The target is a bacterial SGNH hydrolase-type esterase domain-containing protein.

Target sequence: MVNAGSSGDTTAGGLRRLPAILRAHQEIDIFIVELGINDVFRGVDLEQIRENLQAIIDQTRARHPNVAVIVAGMQLPGYSSEDYVSAFGSMFASLAKKNRATSIPFFLEGVAGDPSLNQWDRVHPNAAGQRVLAENVWRVLEPILRKRFAAPNSPRPG

Starting minibinder: MSEELELLREVAASEGVEVSDPGILYVFRTKSGIVVKPPGDDGSSPADKLEFVRSIIERLRRLEQ

The two are predicted to dock like this:
Amino acid sequence: MVNAGSSGDTTAGGLRRLPAILRAHQEIDIFIVELGINDVFRGVDLEQIRENLQAIIDQTRARHPNVAVIVAGMQLPGYSSEDYVSAFGSMFASLAKKNRATSIPFFLEGVAGDPSLNQWDRVHPNAAGQRVLAENVWRVLEPILRKRFAAPNSPRPG
Amino acid sequence: MSEELELLREVAASEGVEVSDPGILYVFRTKSGIVVKPPGDDGSSPADKLEFVRSIIERLRRLEQ
């Protein structure tokens, strides 16, 4: 039995912690949600995962109306049923589109499955893997930041 | 709060970056309005998670130039 990081966060766990996180900051400009893979390993229904992610987006925007939301896309290994793997992988981009948010198409792109970019467990990125993850995030983050810096009269509410 | 999170926050704060809690969310706020969150509570060492934060900070600095 392989657990992708032992007791990692679920979408339900994230939703429970969210109110405290949102209160800890007067203003959040960019909010990236990276959850869902551990829900699958715990047998959580895809609809429940999607509903929890939707609630996270909704509560975040309610507290921080000017936030840019980014949804980190994740992929399952191909040993699950093809329909389930496809539905899980497409859920993140669909959720981002529905909410007029941005998605990172594949958060672990270029890292997943590469022993040189992961620790001995072949699941957790090492320092070199973390640099690749940062590039994956930056590819999506940079255009958002350029828009916000280039918008000369876009005051932040609040 | 784990010792790893506190260490990451201390290093990030010295760079003017606020680090949100690991294991749930990326939250970016810096002096330019961005909070950098390392990848979640996944068993990675503090040094490995910090490399993500350092990589983002370096790119932010280049963007401002």

All structures and binding outcomes here were predicted by computer, and none was measured.

The first step was Glu51Leu + Leu63Gly in the binder's second helix. Glu51 had touched the target's Ala127 and formed a salt bridge with Arg131, while Leu63 lay against Trp138, Leu145 and Arg146. Predicted binding fell far below that of the running best, still the starting design. No reliable complex emerged. Losing the salt bridge, or putting a flexible glycine in a helix, could have been responsible.

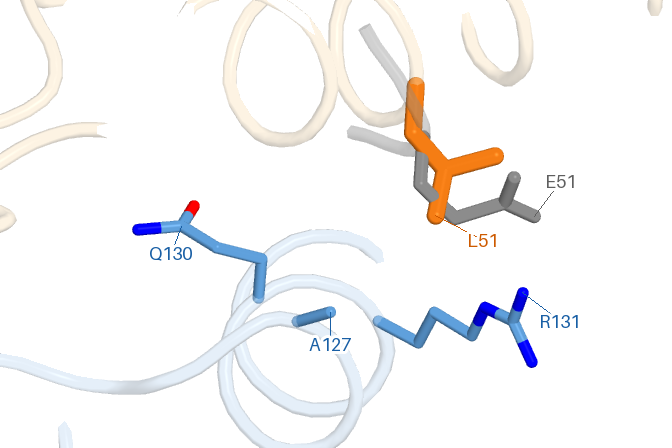
Glu51Leu near target Ala127, Gln130 and Arg131, with the old side chain gray, the new one orange and target residues blue. In every panel, a dashed line is a polar contact in that particular model; the discussion ignores those that don't recur across predictions.

Next came Phe28Glu + Arg59Met. The binder's strand residue Phe28 had only grazed target Asp29, whereas helical Arg59 paired with Glu135 and leaned on Trp138. The variant's computed affinity was much lower, with no dependable placement. Methionine cannot form the salt bridge, and glutamate might repel Asp29, but the two effects were not separated.

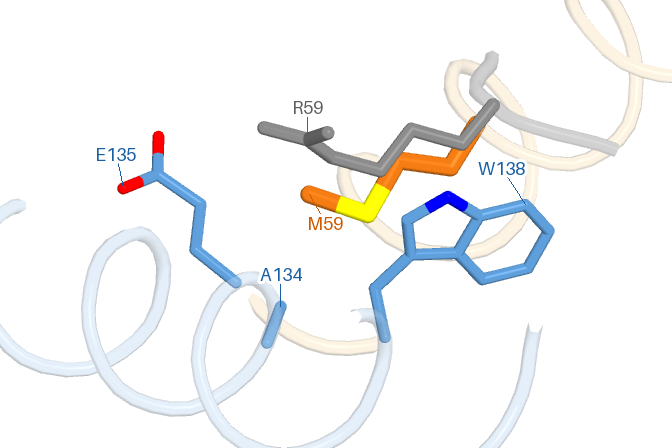
Arg59Met near target Ala134, Glu135 and Trp138.

Phe52Met changed a second-helix residue nestled among the target's Gln130, Leu133, Ala134 and Val137. The model suggested a less potent binder. Methionine kept all four neighbors and even reached Phe107, so a rigid aromatic ring probably filled this site better than a flexible chain.

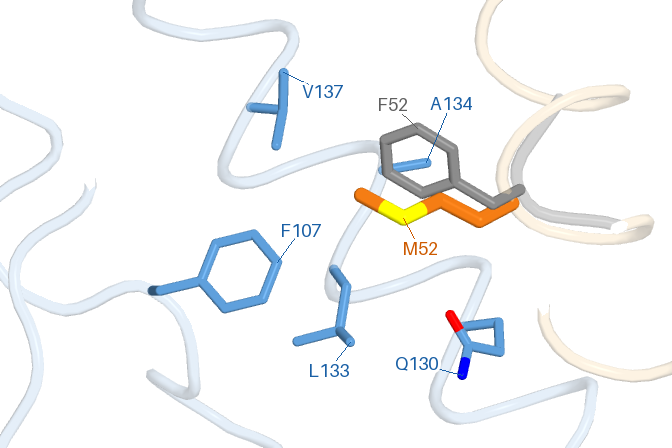
Phe52Met with target Phe107, Gln130, Leu133, Ala134 and Val137.

Leu60Gln altered another residue of that helix, one resting on target Trp138. Predicted binding went down, and the binder's position became uncertain. A polar amide was likely a poor substitute for leucine against the indole ring.

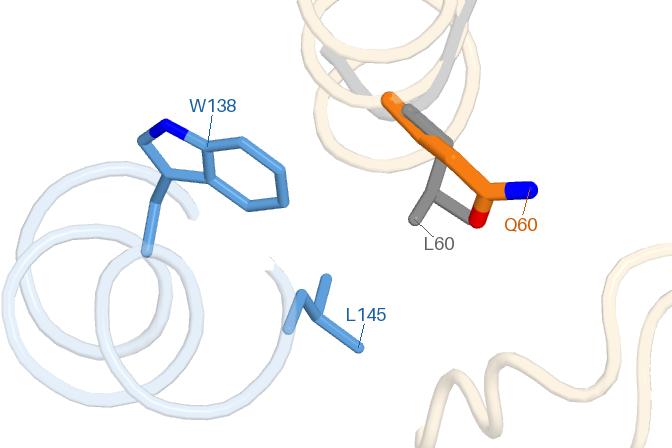
Leu60Gln near target Trp138 and Leu145.

In Phe28Leu + Asp41Leu, both binder residues had been marginal, Phe28 skimming target Asp29 and the loop residue Asp41 skimming Gly8. Modelled affinity stayed about the same, and the pair was not kept. Leu28 had no consistent partner, Leu41 met Pro125, and the binder's Glu64 reached Phe149, apparently for little net benefit.

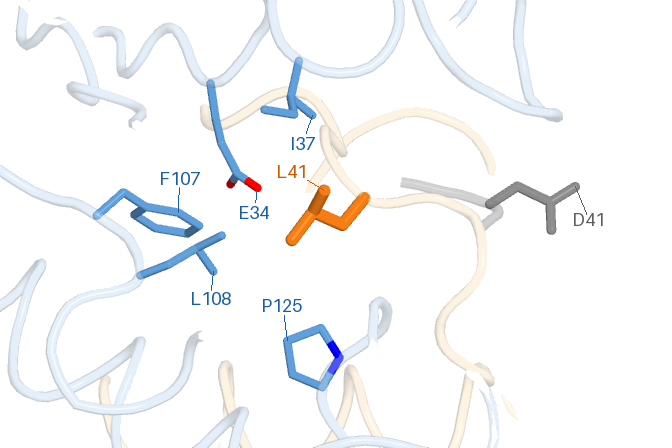
Asp41Leu with target Glu34, Ile37, Phe107, Leu108 and Pro125, the old binder superimposed on the new pose.

Gly40Glu + Phe52Tyr combined a binder loop position that brushed target Glu34 with the ring in the Leu133, Ala134 and Val137 patch. The pair was predicted to make the binder less potent. Glu40 only skirted Gly8 and Asp9, and Tyr52 lost Val137. The hydroxyl may have suited that greasy site poorly, though an acid near Asp9 could also have hurt.

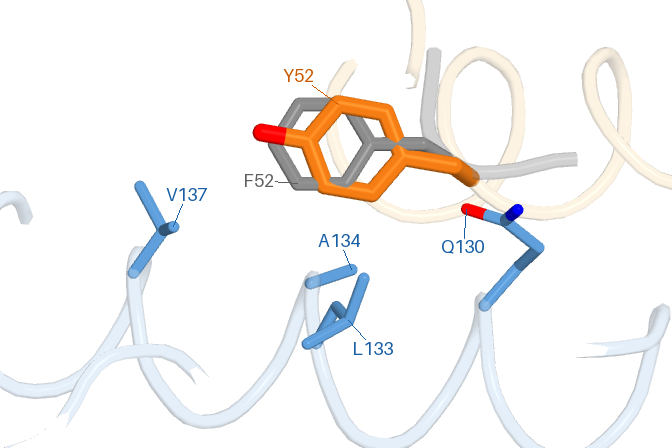
Phe52Tyr with target Gln130, Leu133, Ala134 and Val137.

Leu63Asp put an acid where the binder's helix end touched target Trp138, Leu145 and Arg146. Predicted binding was essentially flat, so leucine stayed. Aspartate held on to Trp138 and formed a salt bridge with Arg146, but gave up Leu145 and sat near the like-charged Glu142. Those gains and losses plausibly cancelled.

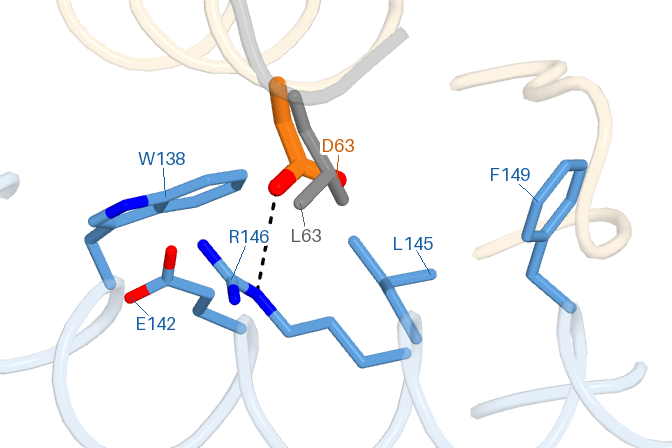
Leu63Asp with target Trp138, Glu142, Leu145, Arg146 and Phe149.

The following step, Pro22Arg + Phe52Leu, replaced a binder loop proline just within reach of target Asp9, along with the ring beside Leu133 and Val137. Computed affinity was lower, and no trustworthy arrangement was found. That fit a preference for phenylalanine at 52, although removing the proline might also have loosened the loop.

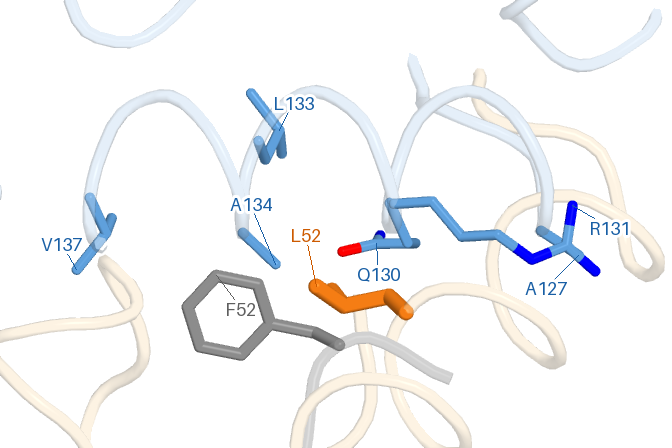
Phe52Leu near target Ala127, Gln130, Arg131, Leu133, Ala134 and Val137, the variant superimposed on the earlier pose.

Val27Met lengthened a side chain on the binder's second strand that lightly touched target Ile28 and Ile30. Expected potency was about equal to that of the running best, which was retained. Methionine added only a glancing contact with Phe31, presumably too little to matter.

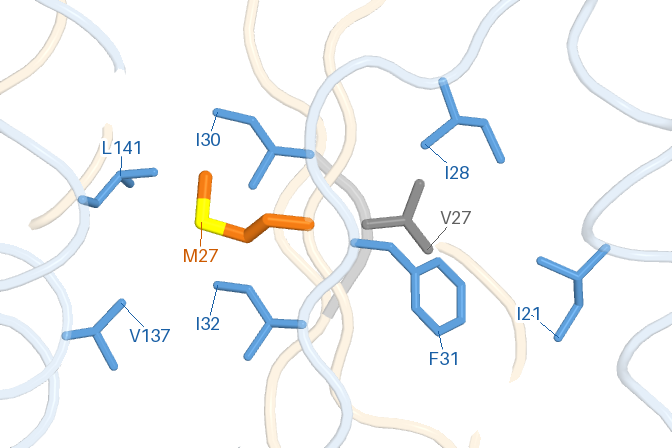
Val27Met with target Ile21, Ile28, Ile30, Phe31, Ile32, Val137 and Leu141.

Gly40Ala + Leu63Lys revisited the binder's glycine near target Glu34 and its leucine against Trp138, Leu145 and Arg146. Predicted binding dropped sharply, leaving no credible complex. Since aspartate had been tolerated at 63, lost hydrophobicity alone was an unlikely cause. Lysine may have repelled Arg146, or the loop may have needed glycine's flexibility.

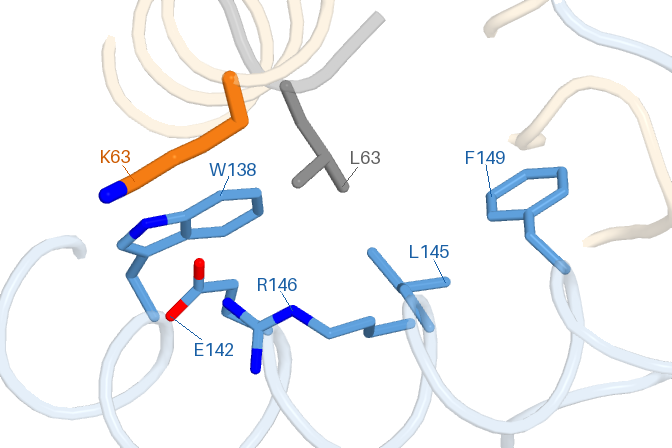
Leu63Lys near target Trp138, Glu142, Leu145, Arg146 and Phe149.

Asp48Glu + Arg54Leu both fell in the binder's second helix. Asp48 had hydrogen-bonded to target Gln119 and the Ala127 backbone and touched Asn126, while Arg54 had no regular partner. Modelled affinity was higher, and this became the running best. Glu48 kept the Gln119 bond but lost the backbone one, and Leu54 stayed off the target. Elsewhere, the binder's Val35 met Leu141 and its Asp41 bonded to His124. The longer acid may have let the binder settle differently, or leucine may have steadied the helix.

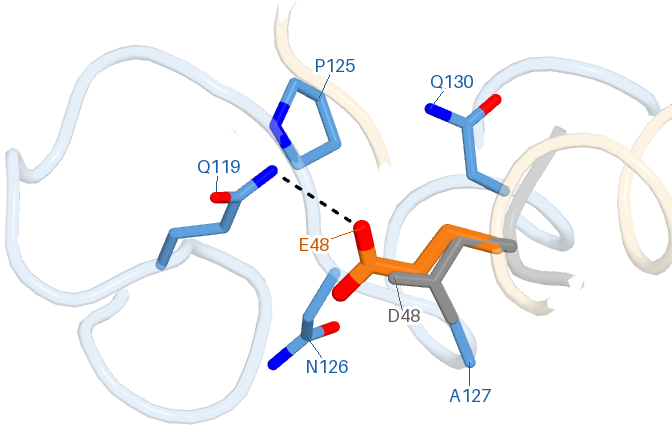
Asp48Glu with target Gln119, Pro125, Asn126, Ala127 and Gln130.

On that new background, Phe52Ile + Arg59Lys changed the binder's ring beside target Leu133 and Val137 and its arginine against Glu135 and Trp138. The model indicated a far less potent binder and could not place it reliably. Isoleucine, branched near the backbone, may have fitted badly, though this step alone could not clear lysine.

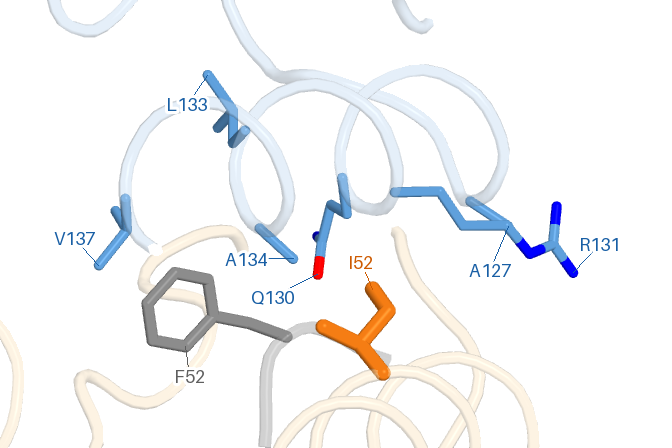
Phe52Ile near target Ala127, Gln130, Arg131, Leu133, Ala134 and Val137.

Lys31Phe replaced a binder loop lysine lying against target Phe149. Predicted binding was down steeply, with no convincing docked structure. Two aromatic rings might have been expected to pair well, and the contacts did not explain the loss.

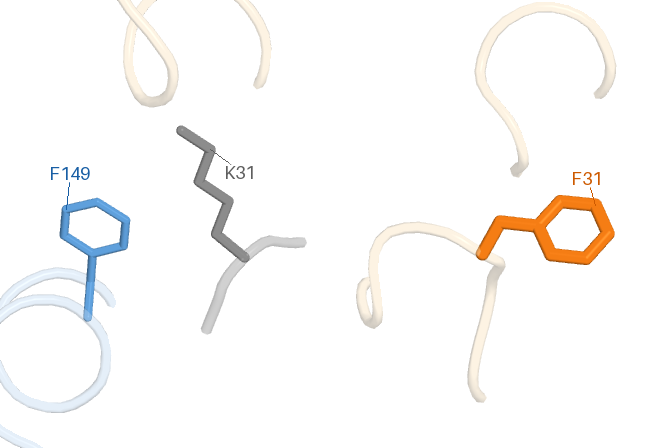
Lys31Phe near target Phe149, the variant superimposed on the earlier pose.

Arg59Lys was then tried alone, at the binder position facing target Glu135 and Trp138. Computed affinity was about the same, and arginine remained. Lysine preserved both the salt bridge and the ring contact, although the binder's Asp41 lost its bond to His124. Either long cation seemed adequate, pointing to Phe52Ile as the main problem in the earlier pair.

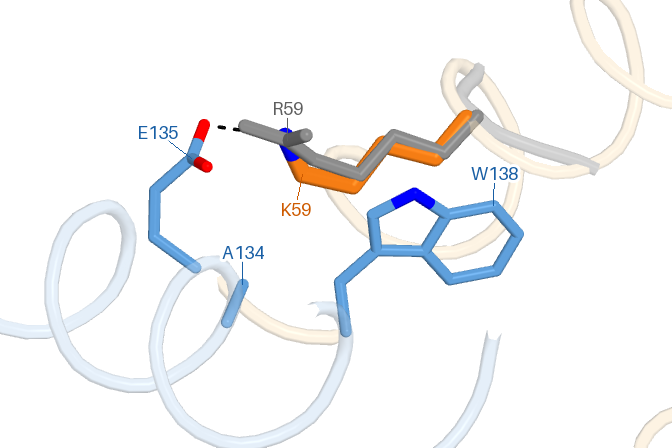
Arg59Lys with target Ala134, Glu135 and Trp138.

Leu25Phe + Asp42Asn changed a binder strand residue resting on target Ile21 and a loop residue at the fringe of Ser7 and Gly8. The pair was predicted to reduce potency. Phe25 added Phe31 and Asn42 grazed Asp9, but the binder shifted, its Lys31 leaving Phe149 and its Ser32 leaving Leu145. The larger ring may have pushed it aside, though neither replacement was tested alone.

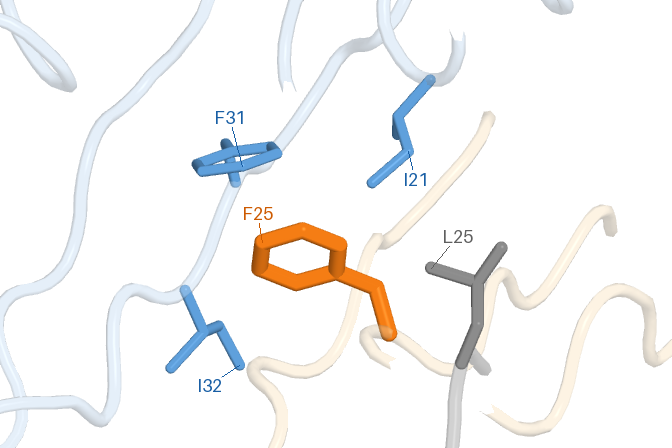
Leu25Phe with target Ile21, Phe31 and Ile32.

Ser32Trp enlarged a binder loop residue that touched target Leu145 and hydrogen-bonded to the backbones of Leu145 and Phe149. Predicted binding held roughly level, and serine was kept. Tryptophan lay against both residues but lost the hydrogen bonds, while the binder's Lys31 and Val35 also shed contacts. It looked like an even trade.

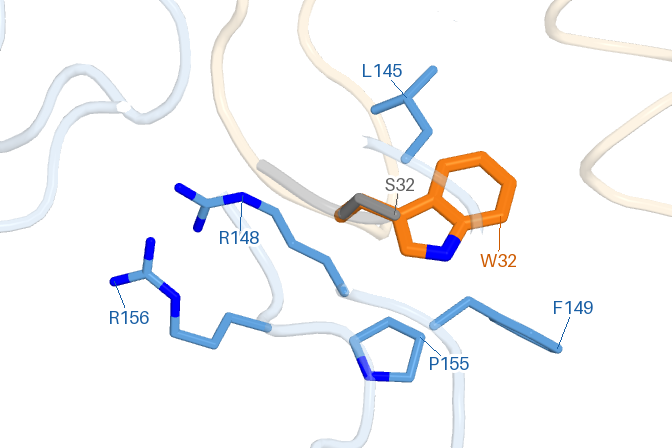
Ser32Trp with target Leu145, Arg148, Phe149, Pro155 and Arg156.

Pro39His + Ser45Thr sat in the loop after the binder's third strand. Pro39 had brushed target Glu34 and Leu35, and Ser45 had no lasting contact. Modelled affinity rose, making this the running best. His39 settled against Glu34, and Thr45 just reached Gln119. The binder's Gly40 gained a backbone hydrogen bond to Asn38 and its Glu51 lay against Gln130 and Arg131, while a few other contacts vanished. Removing proline may have freed the loop to fit better, but threonine could have contributed too.

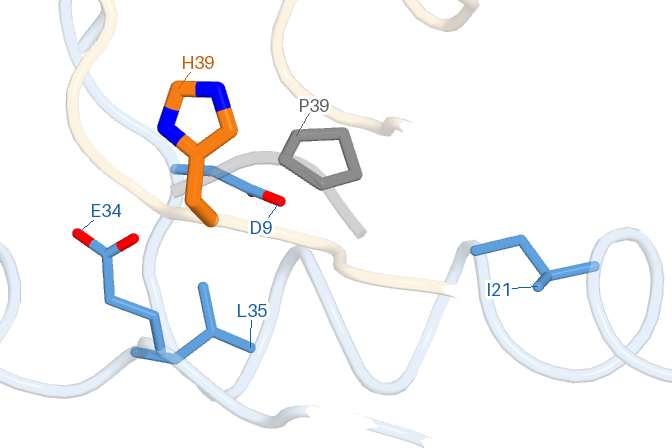
Pro39His with target Asp9, Ile21, Glu34 and Leu35.

Lys37Phe replaced a residue on the binder's third strand that touched target Ile32 and formed a salt bridge with Glu34. The model suggested a more potent binder, and the replacement was kept. Phenylalanine lay against Ile32, Glu34 and Phe107, and the binder's Gly40 gained a backbone hydrogen bond to Glu34. Covering this largely hydrophobic patch was probably worth more than the charge pair.

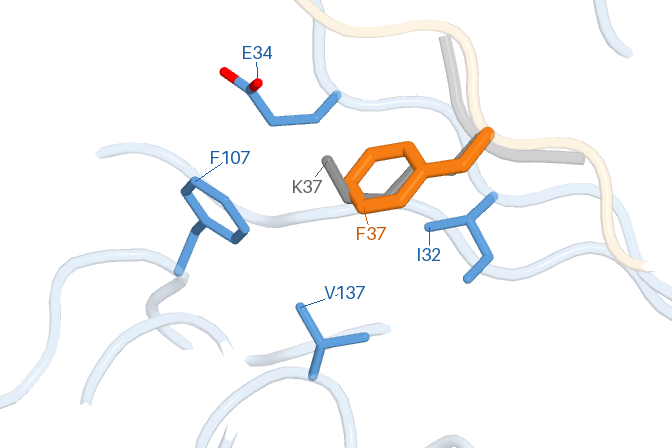
Lys37Phe with target Ile32, Glu34, Phe107 and Val137.

That design was the best overall, carrying Lys37Phe + Pro39His + Ser45Thr + Asp48Glu + Arg54Leu. Its interface was modelled with confidence, and its predicted binding was far better than that of the start.

Final sequence: MSEELELLREVAASEGVEVSDPGILYVFRTKSGIVVFPHGDDGSTPAEKLEFVLSIIERLRRLEQ

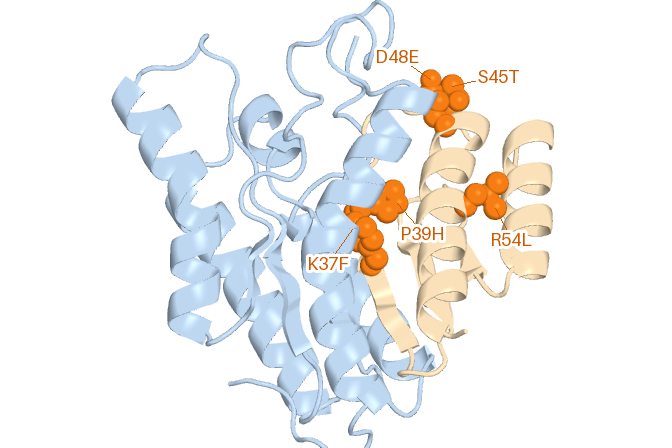
The final complex, target pale blue and binder pale orange, with side chains that differ from the start as orange spheres.

The predictions favored a binder that paired its strand and adjoining loop, residues 34 to 40, with the target's backbone from Asp29 to Glu34, and laid a helix along the target's Ala127 to Arg146. On the strand, they preferred phenylalanine at 37 against Ile32 and Phe107. On the helix, they favored phenylalanine at 52 against Leu133, Ala134 and Val137, leucine at 60 on Trp138, and arginine or lysine at 59 for Glu135. The best design also offered glutamates at 48 and 51 to the target's Gln119 and Arg131, though neither was tested alone, and His39, Thr45 and Leu54 were likewise supported only within pairs.

Binder positions 27, 32 and 63 each tolerated a replacement without predicted gain. The predictions argued against replacing Phe52, putting polar glutamine at 60 or placing phenylalanine at 31. Less certainly, because they came in pairs, they disfavored removing the charges at 51 or 59, replacing Gly40, enlarging Leu25, and putting glycine or lysine at 63.